Engineer: The target is a sigma-70 family RNA polymerase sigma factor from Myxococcota, possibly one domain of it: MTEPDDSSLLAAWRQGDRVAGSALFRRHFTALYRFFATKVGDAQASDLAQSTFLAAVEARDRLRPDTHVRAYLFGIARRQLLMLLRTRGRRGTADPLLESCADAMLPSPSTIIAHGQQEALAVRALRRIPLDLQMLIELHYWEGLPTDRLAEIFEVPRGTIKSRLSRARQEARLALERLIDDPQLRQSSVRDFERWVGRLRDAVPDAPDEPAR

The starting design is a 66-residue minibinder: QSDRDAGYVLFLLARLNSRSVRRARASGGNPERLSAYLDRYERIIAYASRYYPPEEVEEMRSLFLR

Co-folded model of the target and the binder:
């Protein structure tokens, strides 16, 4: 038997099937946790993932039957993150979308450092580019969201997403080059950048209470 | 207990929220964090009260108070 897709689970959940709601939660919670962890670290990532999913629970009966659940969840997640960062920025700091997580001195995920030097360097590089570009790279490469879904999440035209992805890749490569002094490691890391960006998804640990698959 | 968590997303959220409260208290009890977690608890209970029997709602409350 194939696993039910998100549309089937959402329809069942709206009809009162509590187990379908739990299946949607389990399917998506780890992705939400990873999204937050690379920006605000482990301590707040679970809290923001919980708030994101609760907002989706509260909106359940208003969702369209053809809602792309993962894109909807990351739309909420982006807004939750921006709200948190604007509160931190009230003391006269710059627009949080234009700063990097590293420049804002946001906590990094502690467990990525334990996985290996290349993975740690790549996460450090991603955290040094403007936040809106970091989010875009992660959602595209880790969560597999196509440009039309990214356009919905970021509330911009699809052509804007394509040009931002091109810029995000360039900025991430430059940030990685600046972090590496060893010429052999630098050459290897830059040459395979797009390949190992996808592998970084697995280096961010699961949430402490991740539901079973 | 774990079988119920598997079947009900609200019990999962209540348990996770309770862990957040314990963590915040253990690290100094930041009032703004605790207030946010209590607000989230109230939202979970408000939603559950519309759709779940009172006995289940009270069980969710007990998870928070632990």
């Amino acid at each position: 038997m194939t696993e039910p897709d998100d549309s089937s689970l959402l329809a069942a959940w709206r009809q009162g099937d509590r187990v379908a709601g739990s299946a949607l939660f389990r399917r998506h919670f780890t992705a939400l946790y990873r999204f937050f962890a690379t920006k605000v670290g482990d301590a707040q990532a679970s809290d923001l993932a919980q708030s994101t999913f609760l907002a989706a629970v509260e909106a359940r009966d208003r969702l369209r039957p053809d809602t792309h659940v993962r894109a909807y969840l990351f739309g909420i997640a982006r807004r939750q993150l921006l709200m948190l960062l604007r509160t931190r920025g009230r003391r006269g700091t710059a627009d949080p979308l234009l700063e990097s997580c590293a420049d804002a001195m946001l906590p990094s995920p502690s467990t990525i450092i334990a996985h290996g030097q290349q993975e740690a360097l790549a996460v450090r590089a991603l955290r040094r580019i403007p936040l809106d570009l970091q989010m875009l790279i992660e959602l595209h490469y880790w969560e597999g969201l196509p440009t039309d879904r990214l356009a919905e999440i970021f509330e911009v035209p699809r052509g804007t997403i394509k040009s931002r992805l091109s810029r995000a890749r360039q900025e991430a490569r430059l940030a990685l080059e600046r972090l590496i002094d060893d010429p052999q490691l630098r050459q290897s890391s830059v040459r395979d950048f797009e390949r190992w960006v996808g592998r970084l998804r697995d280096a961010v640990p699961d949430a402490p209470d991740e539901p079973a698959r | 207990q774990s079988d119920r968590d598997a079947g009900y997303v609200l019990f999962l959220l209540a348990r996770l929220n309770s862990r957040s409260v314990r963590r915040a208290r253990a690290s100094g009890g930041n009032p703004e964090r605790l207030s946010a977690y209590l607000d989230r608890y109230e939202r979970i209970i408000a939603y559950a009260s519309r759709y779940y029997p009172p006995e289940e709602v009270e069980e969710m409350r007990s998870l928070f108070l632990r």

How does it sit?

Analyst: All structures and binding effects here are inferred by computation, not observed. The binder's first helix lays Val9, Leu12, Leu13 and Leu16 against a patch including target Phe25, Phe29, Phe53 and Leu54. Binder Asn17, Ser20, Tyr37 and Arg40 hydrogen-bond around target Asp47 and Gln50. The second helix runs past target Val57 and Glu58, while the opening loop meets target Ser22.

Engineer: Does p.Asn17Asp make the binder–target association less stable?

Analyst: Yes, predicted association becomes far less stable, so the starting design remains the incumbent. Binder Asn17, in the first helix, has a backbone hydrogen bond with target Gln50. The variant has no reliable placement, so repulsion from nearby target Asp47 is only a possible explanation.

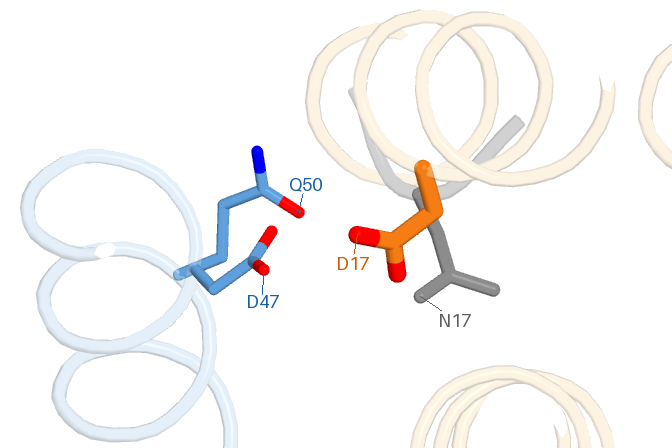
The p.Asn17Asp change, old side chain gray and new orange, with target Asp47 and Gln50 in blue. Throughout, dashed lines are the polar contacts of just the one model drawn; the text goes by what most predictions agree on, which may be fewer bonds.

Engineer: Would p.Asn17Tyr with p.Ser20Asn bind any differently from the incumbent?

Analyst: Yes, far more weakly in the prediction, and neither is kept. Both original residues bond with target Gln50, and binder Ser20 also with target Asp47. Larger side chains may crowd this spot, but no dependable binding arrangement emerges, and neither change can be blamed alone.

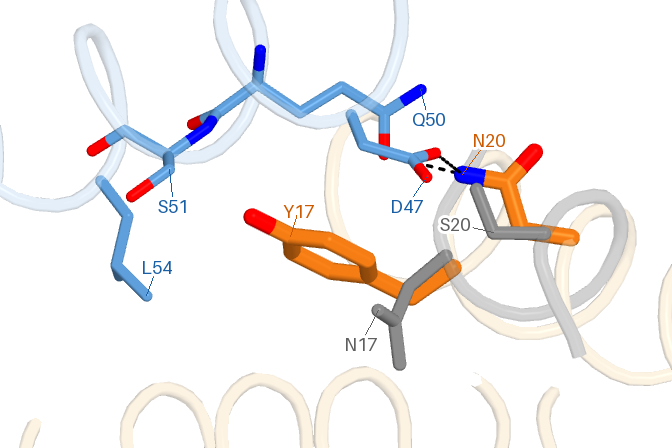
The p.Asn17Tyr and p.Ser20Asn changes, with target Asp47, Gln50, Ser51 and Leu54.

Engineer: Does the variant with p.Ala6Arg and p.Tyr8Gln bind less well?

Analyst: No, it is predicted to bind better and becomes the incumbent. In the binder's opening loop, Ala6 has backbone hydrogen bonds with target Ser22 and Arg26, which the arginine only grazes. Binder Gln8 preserves the tyrosine's packing against target Arg18 and backbone bond with target Ser22. These contacts don't explain the gain.

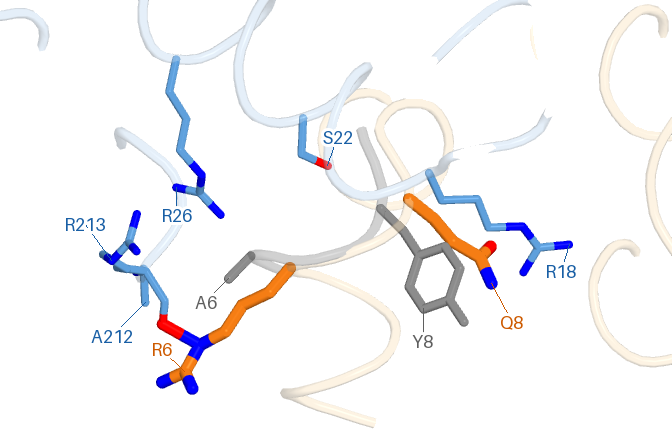
The p.Ala6Arg and p.Tyr8Gln changes, with target Arg18, Ser22 and Arg26.

Engineer: What verdict would you give p.Gln8Ser with p.Tyr52Asp?

Analyst: Favourable; predicted binding goes up, and both carry forward. Both loop positions stop packing against target Arg18, but binder Asp52 forms a salt bridge with it. Binder Val9 and Leu10 also gain contact with target Gly21 and Val57, respectively. Pairing opposite charges plausibly helps, though the two changes aren't separated.

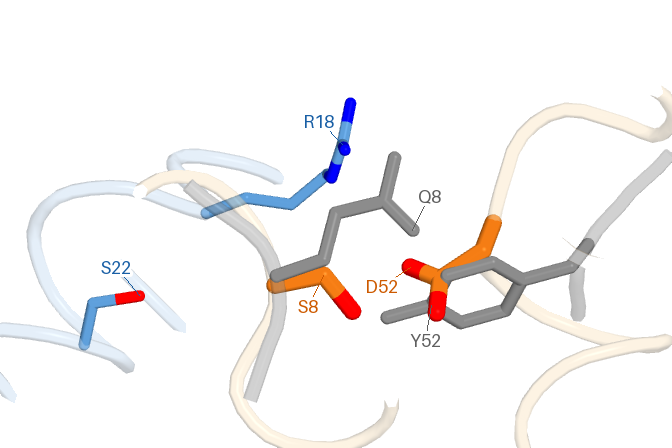
The p.Gln8Ser and p.Tyr52Asp changes, with target Arg18 and Ser22.

Engineer: Does the p.Arg4Ser variant bind more tightly than the incumbent?

Analyst: No, it is expected to bind about as tightly, so the binder keeps Arg4. Neither residue at this loop position touches the target consistently, which fits the flat result.

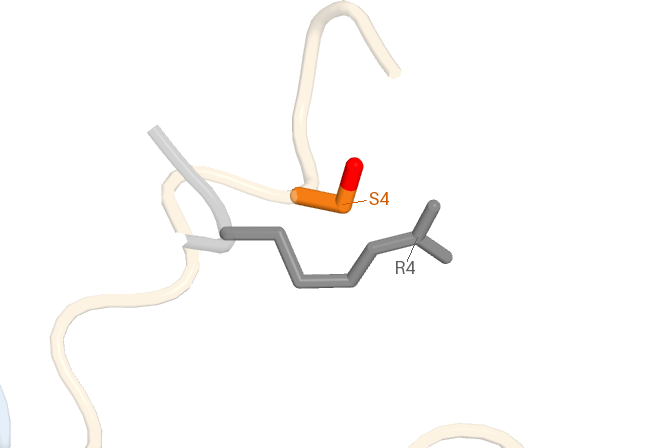
The p.Arg4Ser change, with no target residue near enough to draw.

Engineer: Does p.Leu12Asn make the association less stable?

Analyst: No, modelled association becomes more stable, and the change stays. In the binder's first helix, Leu12 rests against target Ser22, Phe25 and Pro211; asparagine retains only the Phe25 contact. A smaller polar group may suit this partly polar spot, but the contacts offer no clear reason.

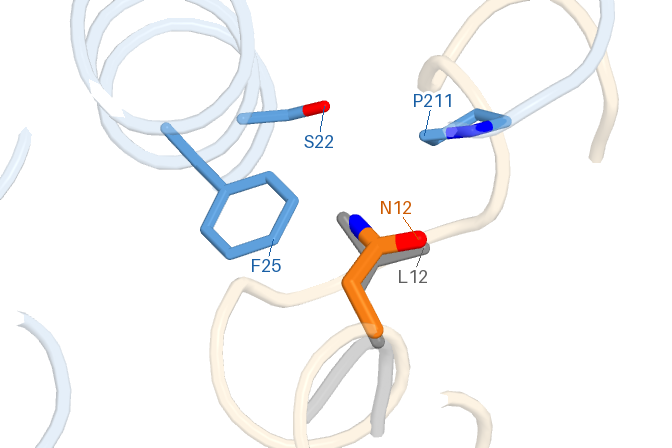
The p.Leu12Asn change, with target Ser22, Phe25 and Pro211.

Engineer: Would p.Arg23Ala with p.Arg43Lys leave binding any different?

Analyst: Yes, it is predicted to be weaker, so both are dropped. Binder position 23 loses a glancing contact with target Ser46. On the second helix, binder Lys43 still meets target Leu54 and salt-bridges target Glu58, but binder Tyr47 loses its hydrogen bond to the backbone of target Val57. Lysine may seat the helix differently, though either change could be responsible.

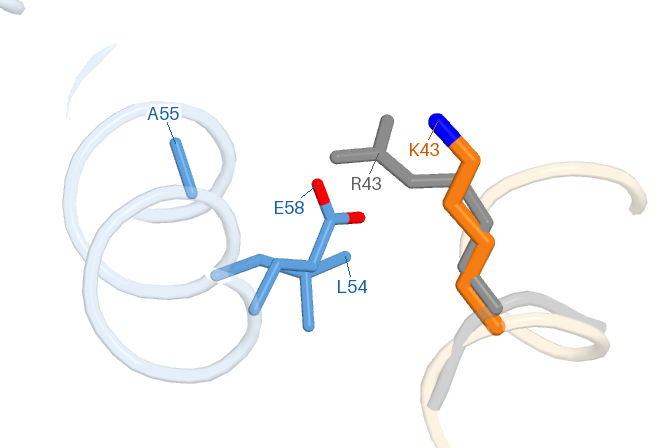
The p.Arg43Lys change, with target Leu54, Ala55 and Glu58.

Engineer: Does the variant with p.Tyr37Phe and p.Ile44Met bind less well?

Analyst: Yes, far less well by prediction, and the incumbent stands. Both sit in the second helix. Binder Phe37 still touches target Asp47 but lacks the hydroxyl that bonds to it, and binder Arg40 loses its hydrogen bond to target Gln50 while gaining packing against target Ser51. Methionine, like isoleucine, contacts target Leu54. A disrupted polar network is a plausible cause, without excluding the methionine.

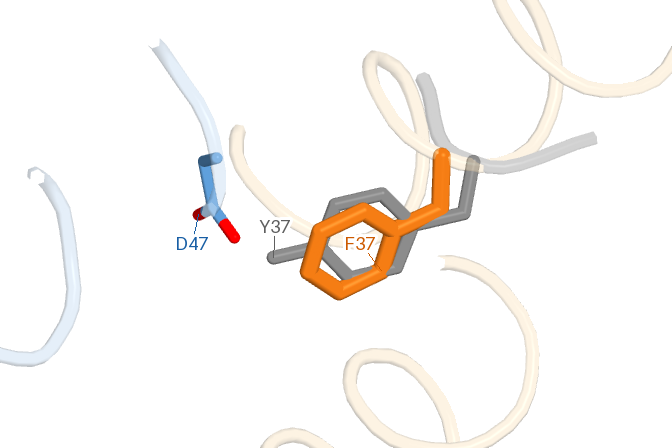
The p.Tyr37Phe change, with target Asp47.

Engineer: What is your verdict on p.Leu16Arg?

Analyst: Unfavourable; computed binding falls sharply, so leucine stays. From the first helix, it contacts target Phe25, Phe29, Gln50 and Asp209. Arginine loses target Phe25, and the salt bridge between binder Asp52 and target Arg18 also disappears. The aromatic patch probably prefers a compact hydrophobic partner to a long charged one.

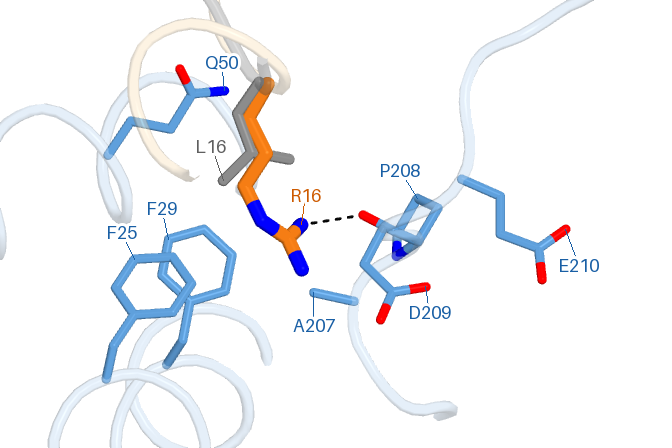
The p.Leu16Arg change, with target Phe25, Phe29, Gln50 and Asp209.

Engineer: Does the variant with p.Leu10Ala and p.Tyr47Phe bind more tightly?

Analyst: Yes, it is predicted to bind more tightly and becomes the incumbent. Binder Ala10, in the first helix, gives up contact with target Val57. Binder Phe47, in the second, keeps that contact but loses hydrogen bonds to target Val57 and Arg60. Packing against target Glu58 passes to binder Arg43. Those bonds may barely repay the cost of shedding water, though neither change is isolated.

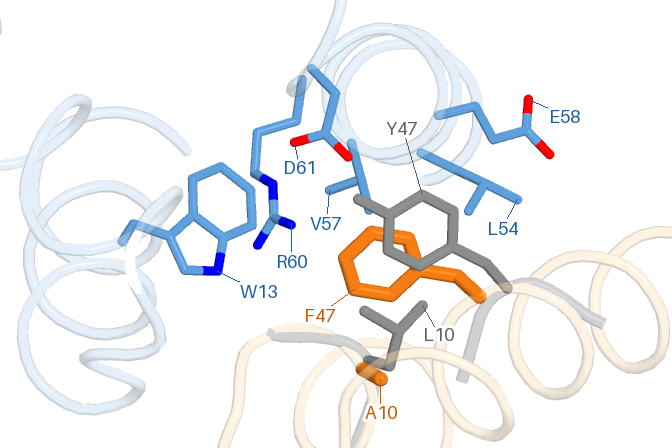
The p.Leu10Ala and p.Tyr47Phe changes, with target Val57, Glu58 and Arg60.

Engineer: Could you say whether p.Ser20Lys with p.Gly29Ala is favourable?

Analyst: No, the prediction is strongly unfavourable, and neither is kept. Binder Ser20, in the first helix, hydrogen-bonds to target Asp47 and Gln50. Lysine instead salt-bridges that aspartate and reaches the backbone of target Ala43. Binder loop position 29 has no lasting target contact either way.

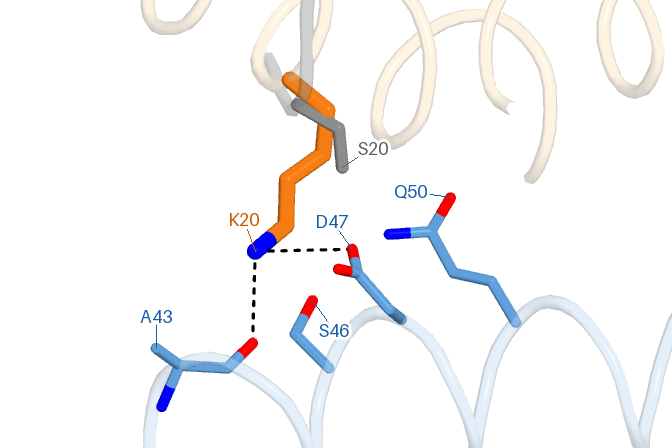
The p.Ser20Lys change, with target Ala43, Ser46, Asp47 and Gln50.

Engineer: Does p.Ser20Lys alone make the association less stable?

Analyst: Yes, predicted association becomes less stable, so serine stays. Lysine makes the same exchange, suggesting that its salt bridge cannot replace a small residue linking target Asp47 and Gln50. The loss is milder without p.Gly29Ala, so that change may carry its own cost, perhaps in loop geometry.

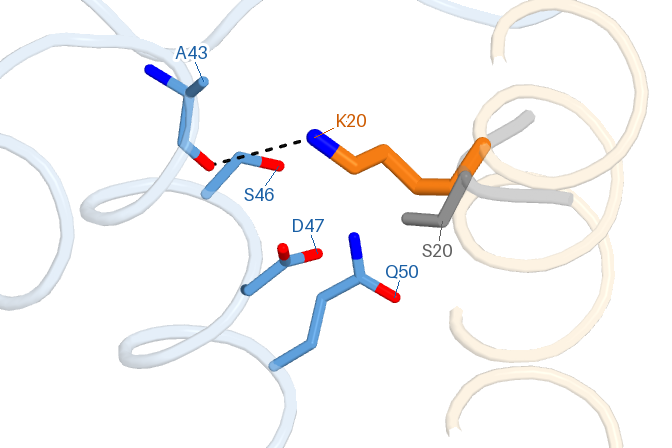
The p.Ser20Lys change, with target Ala43, Ser46, Asp47 and Gln50.

Engineer: Would p.Gly7Asn bind any differently?

Analyst: No, essentially no differently as modelled, and glycine stays. Both loop residues have a backbone hydrogen bond with target Ser22, which presumably needs no particular binder side chain.

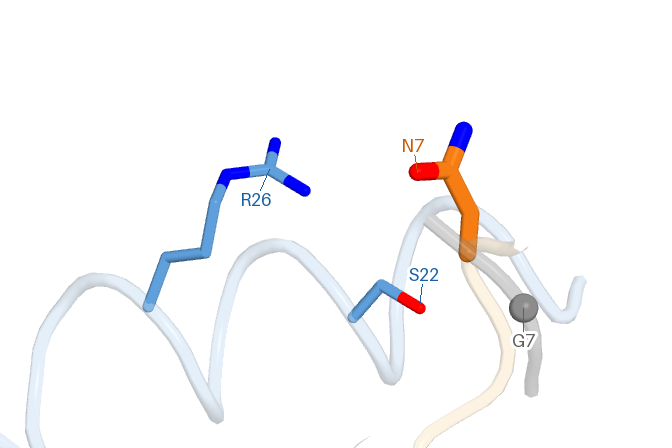
The p.Gly7Asn change, with target Ser22 and Arg26.

Engineer: Does the variant combining p.Gly7Asn and p.Asn17Asp bind less well?

Analyst: Yes, it is expected to bind less well and is set aside. The backbone bonds with target Ser22 and Gln50 both persist. Since p.Gly7Asn alone is neutral, suspicion falls on the aspartate.

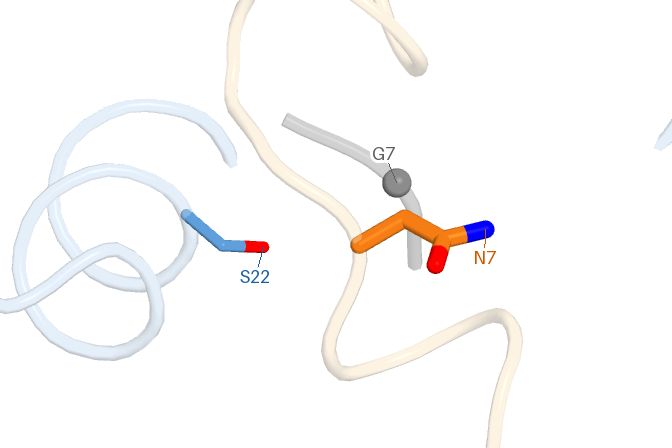
The p.Gly7Asn change, with target Ser22.

Engineer: What verdict does p.Asn17Asp get alone, on this incumbent?

Analyst: Unfavourable; predicted binding goes down, so asparagine stays. The backbone bond with target Gln50 survives and cannot explain the loss. Placing negative charge near target Asp47 would be a cost consistent with every variant carrying this change.

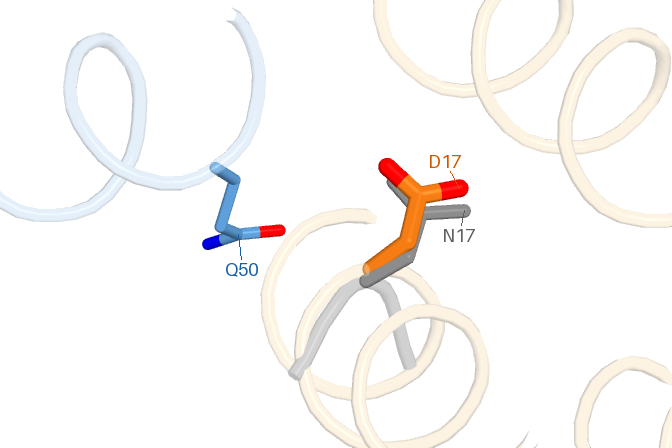
The p.Asn17Asp change, with target Gln50.

Engineer: Does the variant with p.Gly7Asn and p.Val9Ala bind more tightly?

Analyst: No, about as tightly by prediction, so neither is adopted. Binder Asn7 keeps the bond with target Ser22. Binder Val9, in the first helix, contacts target Trp13, Gly21, Phe25 and Phe53, whereas alanine reaches only the glycine. New contacts may compensate: binder Ser8, Asn12 and Leu13 meet target Arg18, Ser22 and Phe53, respectively.

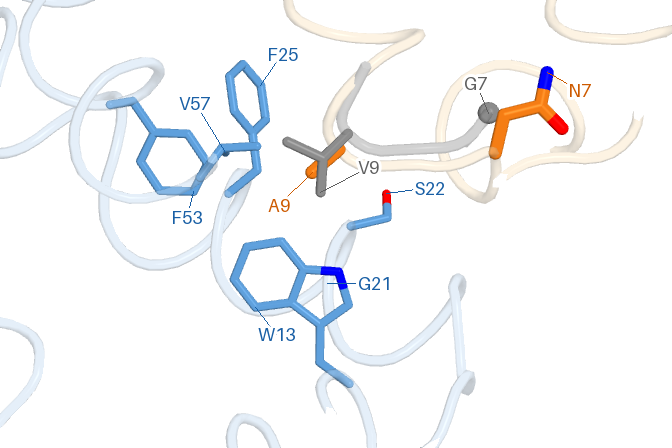
The p.Gly7Asn and p.Val9Ala changes, with target Trp13, Gly21, Ser22, Phe25 and Phe53.

Engineer: Which design is best overall?

Analyst: The one carrying p.Ala6Arg, p.Tyr8Ser, p.Leu10Ala, p.Leu12Asn, p.Tyr47Phe and p.Tyr52Asp. It is predicted to bind far better than the start, with a confidently modelled interface.

Its sequence is: QSDRDRGSVAFNLARLNSRSVRRARASGGNPERLSAYLDRYERIIAFASRYDPPEEVEEMRSLFLR

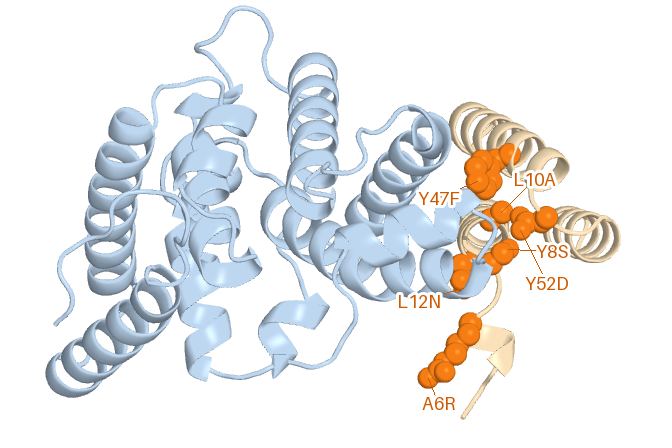
The whole final complex, target pale blue and binder pale orange, with side chains that differ from the start as orange spheres.

Engineer: What does this target want from a binder?

Analyst: The predictions favour hydrophobic residues against the target's aromatic patch, particularly binder Leu16, alongside Leu13 and Val9, although alanine appears tolerated at position 9. Around target Asp47 and Gln50, they favour a polar network from the binder: neutral Asn17, small Ser20, hydroxyl-bearing Tyr37 and positive Arg40.

Further along, the best design sets binder Ile44 and Phe47 against hydrophobic target Leu54 and Val57. Binder Arg43 and Glu56 pair with oppositely charged target Glu58 and Arg18, and binder Tyr51 bonds to target Asp61. The salt bridge from binder Asp52 is absent in the final model, so it seems dispensable.

Binder loop positions 4 and 7 look permissive. The predictions argue against arginine at binder position 16, aspartate at 17 and lysine at 20 and, less certainly because they come from paired changes, against removing the Tyr37 hydroxyl or replacing Gly29 or Arg43.